Target, the flavodoxin-like domain of rice S-adenosyl-L-methionine-dependent tRNA 4-demethylwyosine synthase: PTLLYASATGTSKALAAGLSRRLAEAGVTAHPADAAAFDPDDLPSLPLLLLVLPTHDGGAPPPAAAFLARWLEESAADFRAGAALLSGLRFAVFGVGSRAYGETFNAAARSFSRWLRALGAAEVVAVGEGDVDGGDLEVVFEEWCGRVV

Starting binder, a nanobody: QVQLQESGGGLVQAGGSLRLSCTTSGFTDGIYRLSWFRQAPGEEREFVGAISLDYGITYYADSVKGRFTISRDNAKNTFYLQMNSLKTEDTAVYYCAATLNPRRGLSDPENYDYWGQGTQVTVSS

Predicted complex (target, then binder):
């Protein structure tokens, strides 16, 4: 599996490291990698994508995931890309957000899920909805990890 | 006896720096989260920042992001609040607080069961 994080503050990176440890305990090797370094042209050849990312101002993806987000959005809107471009891909997304932002709470994670599904990828668990202000971010993450592993 | 003890408060000029310490003792079950709160005269206690001890993730109020940093020295059972670029509005009594319960929210003082006595920080212009 490919495990990506996008974080300016280290939160998503720390959570991704935790998922990596849980996968390793289950016999699966997935080293966390920065989404900024990931080449989206590799997506059609992947069996599994795991993604931990925050939402930035206005519901935007973080800068580290901006290129990946643009690739996905443009591909999902392109009739010629086809609804099956990522049909061999399974995925799960965990969002790191804040309920103080109301309608944009974890909007980036929901957008990634929408684009991936539009391209034929299969979502293996519902989008994880982490809330940094709720105090239970890590518990919600652990529960989401249990559904993924 | 569970105890939290703050230290490091004092008077500092605006733009200056100060480091607060919180020493923990007596916790047999382990602390889930350590937090700093502050209270200015006539104001309610305000969340400043926290560290979770399982993942090591730090959290900050928007008013202090980029200026304050939380860290921990496991060998000394001490966690720190490094305050840089201090402003007069940072003047307050600063409190260390702990919860053992991962289901409690970050910012409500009622979610914390253990508190220190506070240390005064005064930022002069």
């Amino acid at each position: 599996p490919t495990l990506l994080y996008a974080s300016a503050t280290g939160t998503s990176k720390a959570l991704a490291a935790g998922l990596s440890r849980r996968l390793a305990e289950a016999g699966v090797t997935a080293h966390p990698a920065d989404a900024a370094a990931f080449d989206p042209d590799d997506l059609p050849s992947l069996p599994l994508l795991l993604l931990v990312l925050p939402t930035h101002d206005g519901g935007a993806p973080p800068p580290a995931a901006a290129f990946l987000a643009r690739w996905l959005e443009e591909s999902a809107a392109d009739f010629r890309a086809g609804a099956a471009l990522l049909s061999g891909l399974r995925f799960a997304v965990f969002g790191v957000g804040s309920r103080a932002y109301g309608e944009t709470f974890n909007a980036a994670a929901r957008s990634f899920s929408r684009w991936l599904r539009a391209l034929g990828a299969a979502e293996v668990v519902a989008v994880g909805e982490g809330d940094v202000d709720g105090g239970d971010l890590e518990v919600v993450f652990e529960e989401w990890c249990g559904r993924v592993v | 006896q569970v105890q939290l003890q703050e230290s490091g408060g004092g008077l500092v000029q605006a733009g200056g720096s100060l480091r607060l310490s919180c020493t923990t003792s007596g916790f047999t079950d382990g602390i889930y989260r350590l937090s700093w709160f502050r209270q200015a005269p006539g104001e309610e206690r305000e969340f400043v920042g926290a560290i979770s001890l399982d993942y090591g993730i730090t959290y900050y109020a928007d008013s202090v992001k980029g200026r304050f940093t939380i860290s921990r020295d496991n060998a000394k059972n001490t966690f720190y609040l490094q305050m840089n670029s201090l402003k007069t509005e940072d003047t307050a009594v600063y409190y260390c607080a702990a919860t053992l319960n991962p289901r409690r929210g970050l910012s409500d003082p009622e979610n914390y069961d253990y508190w220190g006595q506070g240390t005064q920080v005064t930022v002069s212009s």

The site on the target comprises a helix bearing Thr11, Ala14, Leu15 and Arg21, a loop from Val132 to Asp136, and an acidic helix bearing Glu138, Val139, Glu142 and Glu143. Numbering is sequential along each chain and follows no antibody scheme. All structures and binding effects here are computed, with nothing measured experimentally. Each mutant is made from, and compared with, the incumbent, the best design so far.

Is R33Y a neutral change as far as binding goes?

Prediction: Yes, roughly neutral, so the starting design stays. In CDR1, Arg33 hydrogen-bonds to the backbone of target Gly135. The tyrosine cannot be placed reliably, so whether anything replaces that bond is unknown.

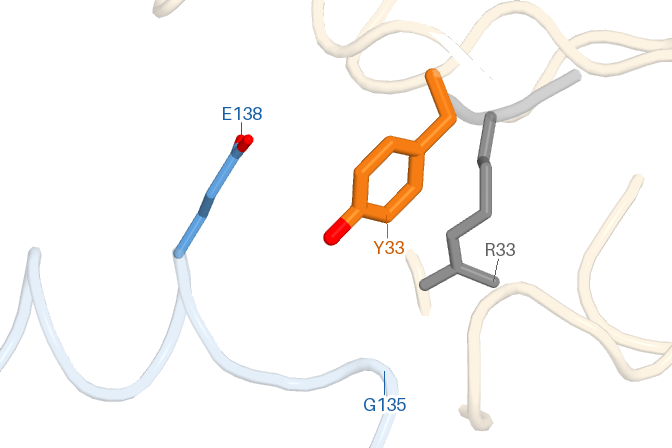
R33Y, with the old side chain gray, the new one orange, and target Gly135 and Glu138 blue. These views use one predicted model apiece and draw its polar contacts as dashes; only those that persist from model to model count as bonds in the text.

If G105R were adopted, would it be worth keeping?

Prediction: Not especially; computed binding barely changes, and the incumbent stays. Gly105 in CDR3 only grazes target Gly134 and Gly135, and the arginine's position is uncertain.

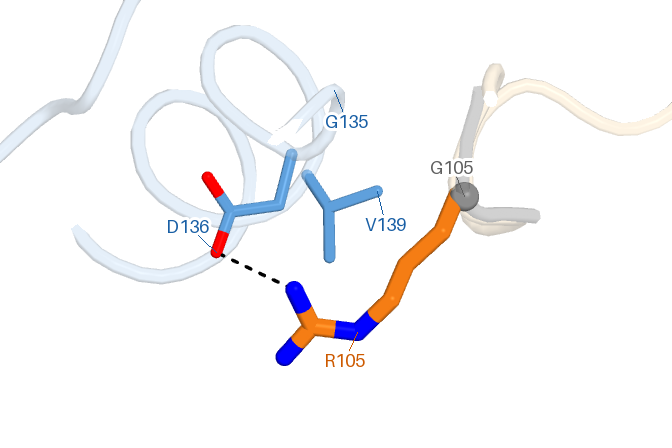
G105R, old binder overlaid on the new pose, with target Gly135, Asp136 and Val139.

Does S52K/L106Q hurt or help binding?

Prediction: It hurts. Ser52 in CDR2 hydrogen-bonds to target Glu138, and Leu106 in CDR3 rests against target Gly135. Both contacts may suffer, but the mutant's structure is too uncertain to tell.

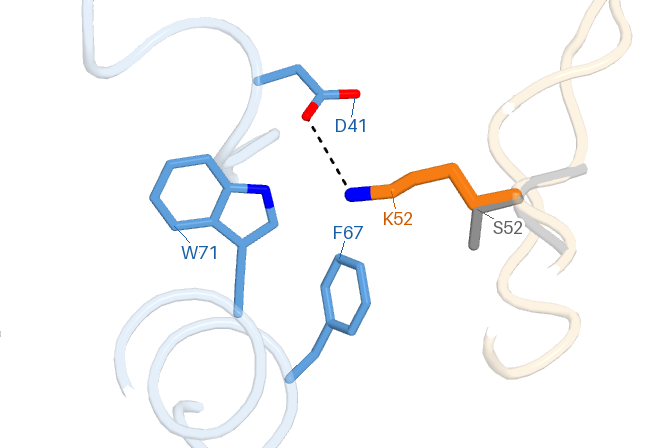
S52K in overlay, with target Asp41, Phe67 and Trp71.

Is S52Y/R103N neutral for binding?

Prediction: No, it is detrimental. The binder gives up the serine bonded to target Glu138 and the CDR3 arginine that forms a salt bridge with target Glu143. The new contacts are unclear, and either loss could matter.

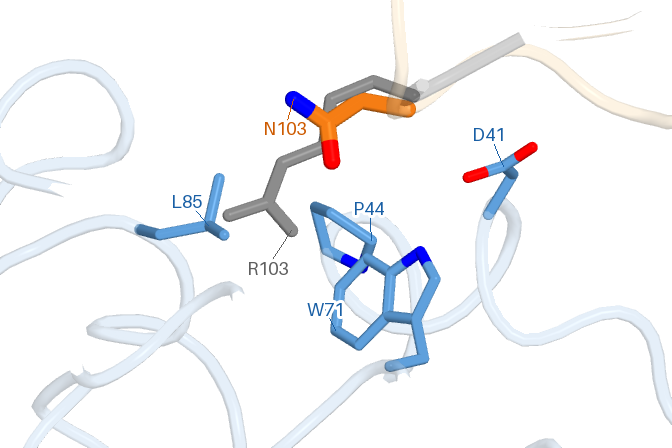
R103N in overlay, with target Asp41, Pro44, Trp71 and Leu85.

Would L53R/G105S be worth keeping?

Prediction: No, modelled binding declines. Binder Leu53 has no stable target contact, Gly105 has very little, and neither replacement is reliably placed. The contacts do not explain this result.

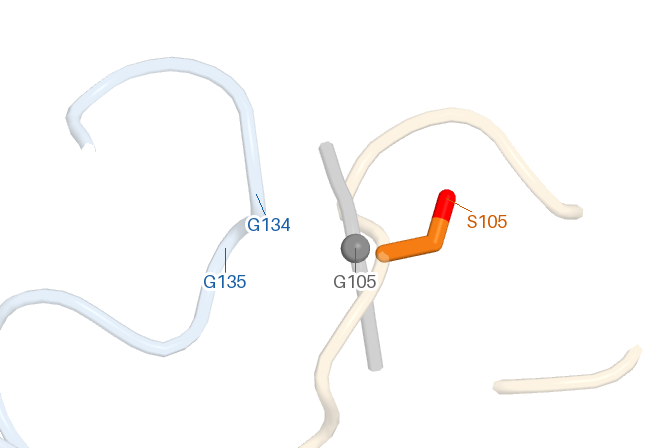
G105S with target Gly134 and Gly135.

Does R103M/G105S hurt or help?

Prediction: It hurts. Uncharged methionine cannot reproduce the salt bridge from binder Arg103 to target Glu143. That is a plausible cause, although the pose is uncertain and G105S may share the blame.

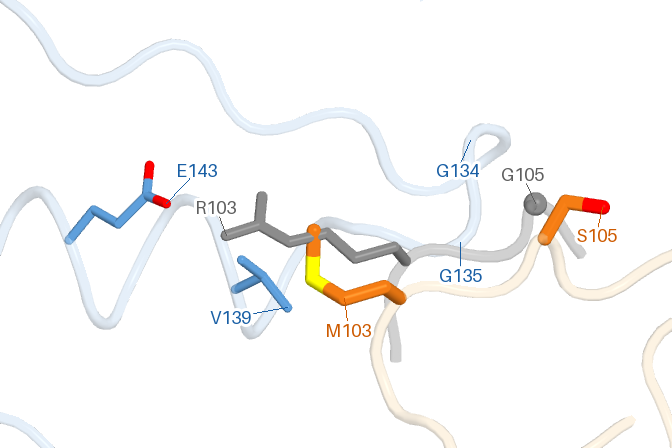
R103M/G105S with target Gly134, Gly135, Val139 and Glu143.

Is Y55Q a neutral substitution?

Prediction: No, it is detrimental. Tyr55 in CDR2 lies against target Leu15, Glu138 and Phe141 and hydrogen-bonds to Glu142. Glutamine, whose placement is unresolved, can form hydrogen bonds but probably cannot replace the ring's broad packing surface.

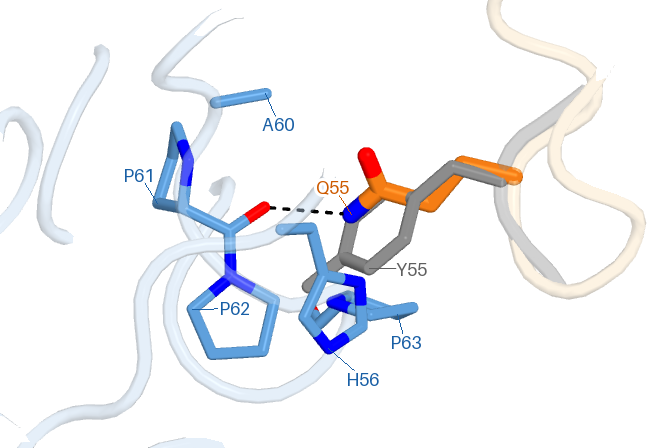
Y55Q in overlay, with target His56, Ala60 and Pro61 to Pro63.

If S52Y were adopted alone, would it be worth keeping?

Prediction: No, binding is expected to decline. No dependable pose emerges, but a bulky ring may not fit where the binder's small serine reaches target Glu138.

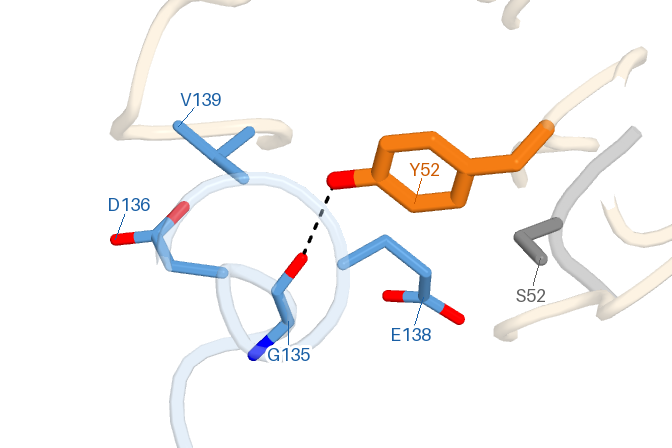
S52Y with target Gly135, Asp136, Glu138 and Val139.

Does R33Y/L106I hurt or help binding?

Prediction: It hurts. Binder Arg33 and Leu106 both touch target Gly135, and their replacements have no clear position. Since R33Y alone is about neutral, the cost appears to come from L106I or the combination.

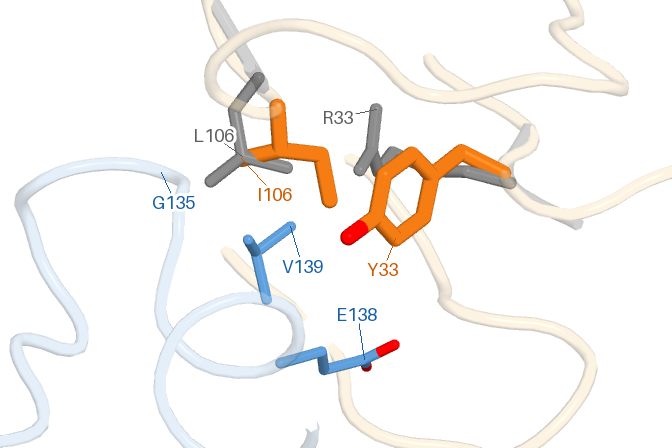
R33Y/L106I in overlay, with target Gly135, Glu138 and Val139.

Is S52R/Y55R neutral as far as binding goes?

Prediction: No, it is detrimental. Arginines might seem suited to an acidic helix, yet neither settles into a reliable pose. Their charge apparently cannot make up for binder Ser52's hydrogen bond and Tyr55's packing.

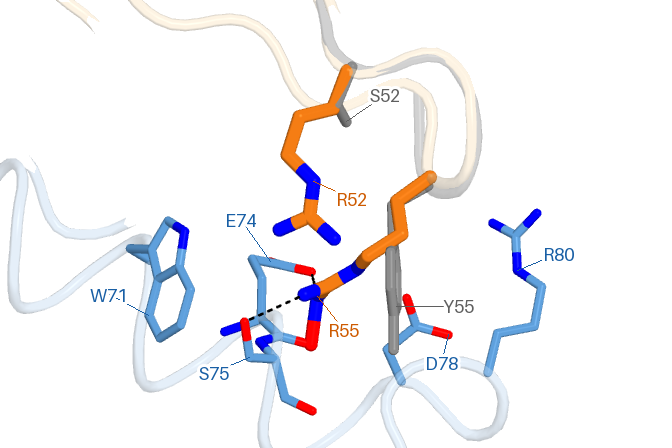
S52R/Y55R in overlay, with target Trp71, Glu74, Asp78 and Arg80.

Would D54R/Y55V be worth adopting?

Prediction: No, computed binding falls. Binder Asp54 has no lasting contact, whereas Tyr55 spans both target helices. The new arrangement is uncertain, but losing that ring is a likely cause, as with Y55Q.

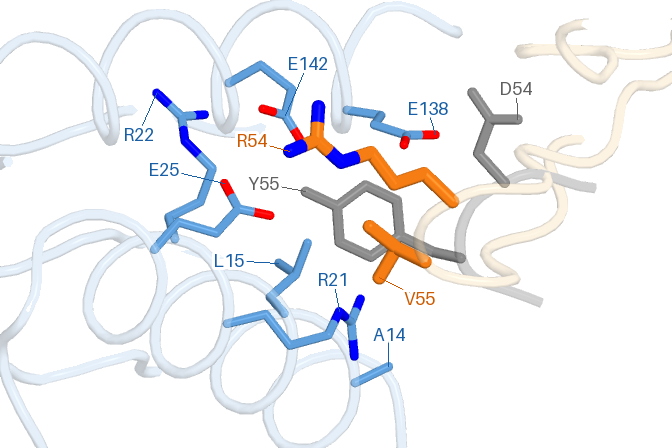
D54R/Y55V with target Leu15, Arg21, Arg22, Glu138 and Glu142.

Does G105Y/L106I hurt or help?

Prediction: It hurts, leaving the starting design as the incumbent. Both original CDR3 residues lie by target Gly135. Without a trustworthy pose for the mutant, the contacts offer no explanation.

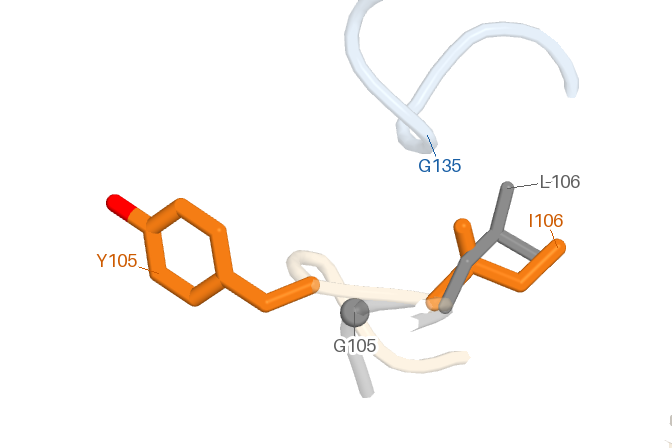
G105Y/L106I in overlay, with target Gly135.

Is R33Y/D54Y a neutral change?

Prediction: No, it is beneficial, and this mutant becomes the incumbent. Binder Tyr33 packs against target Glu138, replacing the arginine's bond to Gly135. Binder position 54, previously unengaged, now hydrogen-bonds through its backbone to target Arg21. The gain comes despite losing the salt bridge from binder Arg103 to target Glu143. Removing a negative charge near an acidic surface may help, although D54Y is not tested alone.

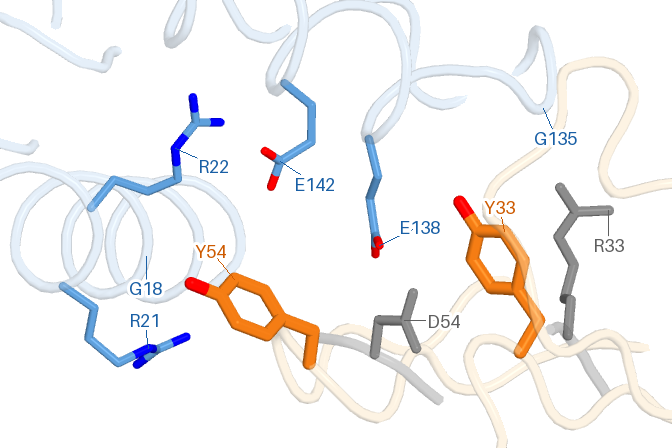
R33Y/D54Y with target Gly18, Arg21, Gly135 and Glu138.

If G105R were adopted now, would it be worth keeping?

Prediction: Yes, modelled binding improves, and it is carried forward. Where glycine only brushes target Gly135, binder Arg105 packs against it and hydrogen-bonds to the backbone of target Gly134. Glycines leave their backbone accessible to such a donor. The same substitution is about neutral in the starting design, so its value seems to depend on the new tyrosines.

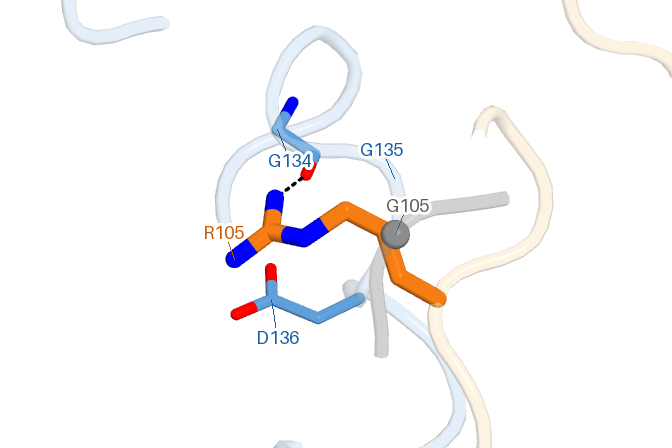
G105R with target Gly134, Gly135 and Asp136.

Does N101E/P102L hurt or help binding?

Prediction: It helps, and both substitutions join the incumbent. In CDR3, Pro102 hardly reaches target Val139, whereas leucine packs against Glu138, Val139 and Glu142. Even glutamates offer carbon atoms for nonpolar contact. Binder Arg104 gains packing on target Asp136 and Val139 and a salt bridge to Asp136, while binder Arg105 loses its bond to Gly134. Position 101 makes no consistent contact before or after, so leucine is the likelier contributor, though the two are not separated.

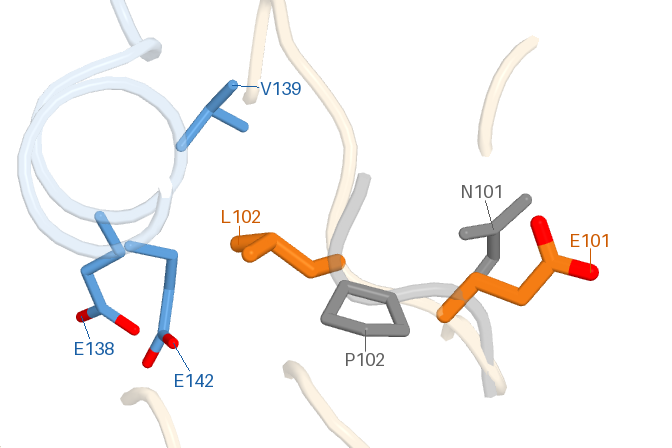
N101E/P102L with target Glu138, Val139 and Glu142.

Is the reversion Y33R neutral?

Prediction: No, it is detrimental, so Tyr33 stays. Its ring lies against target Glu138, while the restored arginine finds no stable partner. Binder Tyr54, Ile57 and Tyr59 also lose packing on target Arg21, Thr11 and Leu137, respectively, suggesting that Tyr33 now helps seat CDR2.

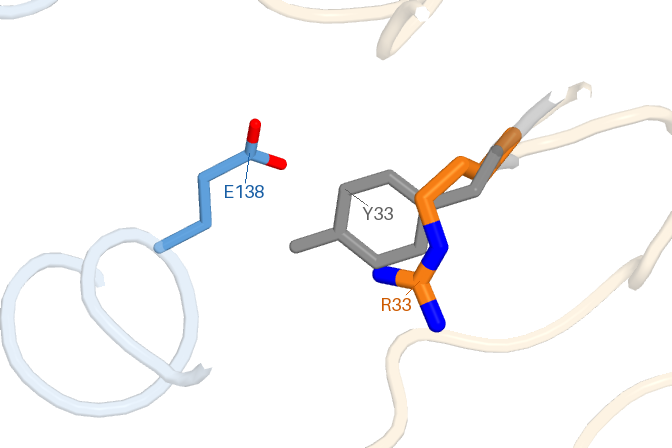
Y33R with target Glu138.

Would I57N/R105Q be worth keeping?

Prediction: No, expected binding declines. Ile57 in CDR2 covers target Thr11, Ala14 and Leu15; asparagine keeps only Thr11 and adds a hydrogen bond to Glu138. Binder position 105 trades a bond to the backbone of target Gly135 for one to that of Gly134. Binder Tyr33 also loses its packing on Glu138, and Arg104 exchanges its packing and salt bridge with Asp136 for a backbone bond. The new hydrogen bonds apparently do not repay these losses.

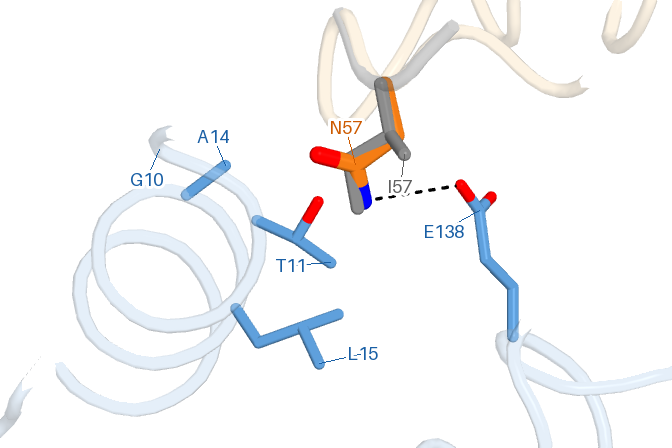
I57N with target Thr11, Ala14, Leu15 and Glu138.

Does R104Y hurt or help?

Prediction: It hurts. Tyrosine preserves this CDR3 position's packing on target Asp136 and Val139 but cannot form the arginine's salt bridges to Asp136 and Glu143, so charge probably matters here. Binder Tyr54 and Tyr59 also lose packing on target Arg21 and Leu137.

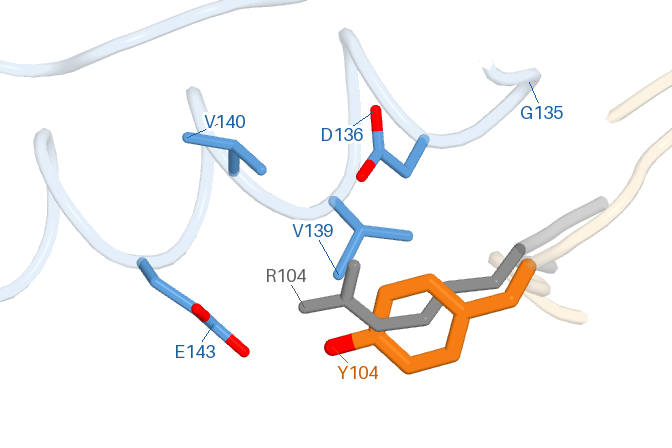
R104Y with target Asp136, Val139 and Glu143.

Is L106I neutral for binding?

Prediction: Not quite; it is slightly beneficial and is kept. Like leucine, binder Ile106 rests against target Gly135, and it adds a hydrogen bond between their backbones. Branching nearer the main chain may favor a suitable loop shape. The earlier pairs containing L106I fare worse, so this small benefit may depend on context.

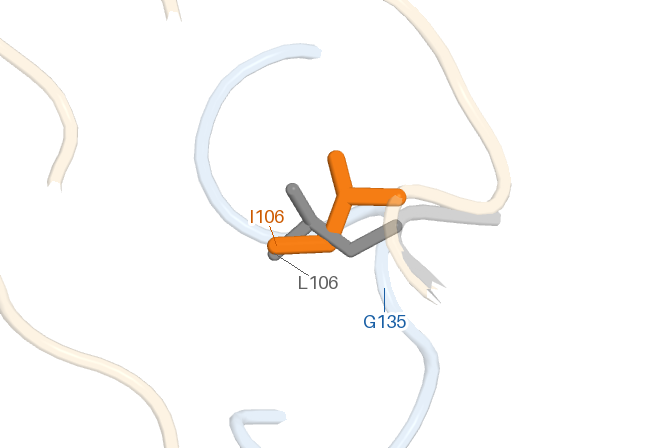
L106I with target Gly135.

The best design carries R33Y/D54Y/N101E/P102L/G105R/L106I. It is predicted to bind far better than the start, with moderate confidence in its modelled interface.

Final binder: QVQLQESGGGLVQAGGSLRLSCTTSGFTDGIYYLSWFRQAPGEEREFVGAISLYYGITYYADSVKGRFTISRDNAKNTFYLQMNSLKTEDTAVYYCAATLELRRRISDPENYDYWGQGTQVTVSS

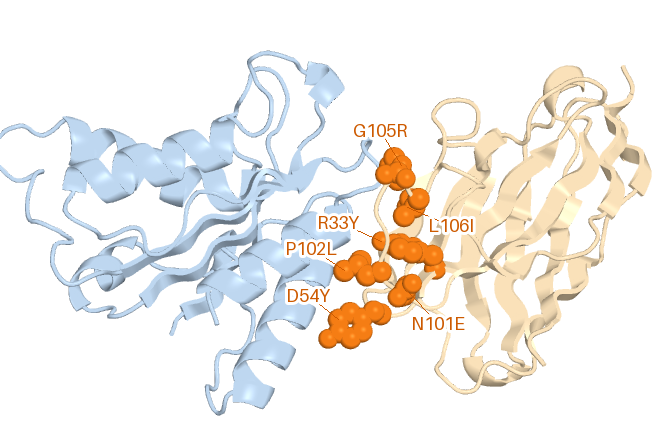
The final complex, with the target pale blue, the binder pale orange, and side chains that differ from the start as orange spheres.

The predictions favor a binder that surrounds target Glu138 with hydrogen bonds from Tyr32, Ser52 and Tyr59 and packing from Tyr33, Tyr55 and Leu102. In CDR2, they favor a small polar residue at 52, tyrosine at 55 and a nonpolar residue at 57 against target Ala14 and Leu15, with Tyr54 beside target Arg21. In CDR3, they favor a positive charge at 104 between target Asp136 and Glu143, while Arg105 and Ile106 pair their backbones with that of target Gly135.

They disfavor bulk at binder position 52, loss of the ring at 55 or the charge at 104 and, less certainly, a polar residue at 57. Although the site is acidic, added positive charge is not enough: arginine is favored at particular CDR3 positions, while tyrosine is preferred where the binder packs around Glu138.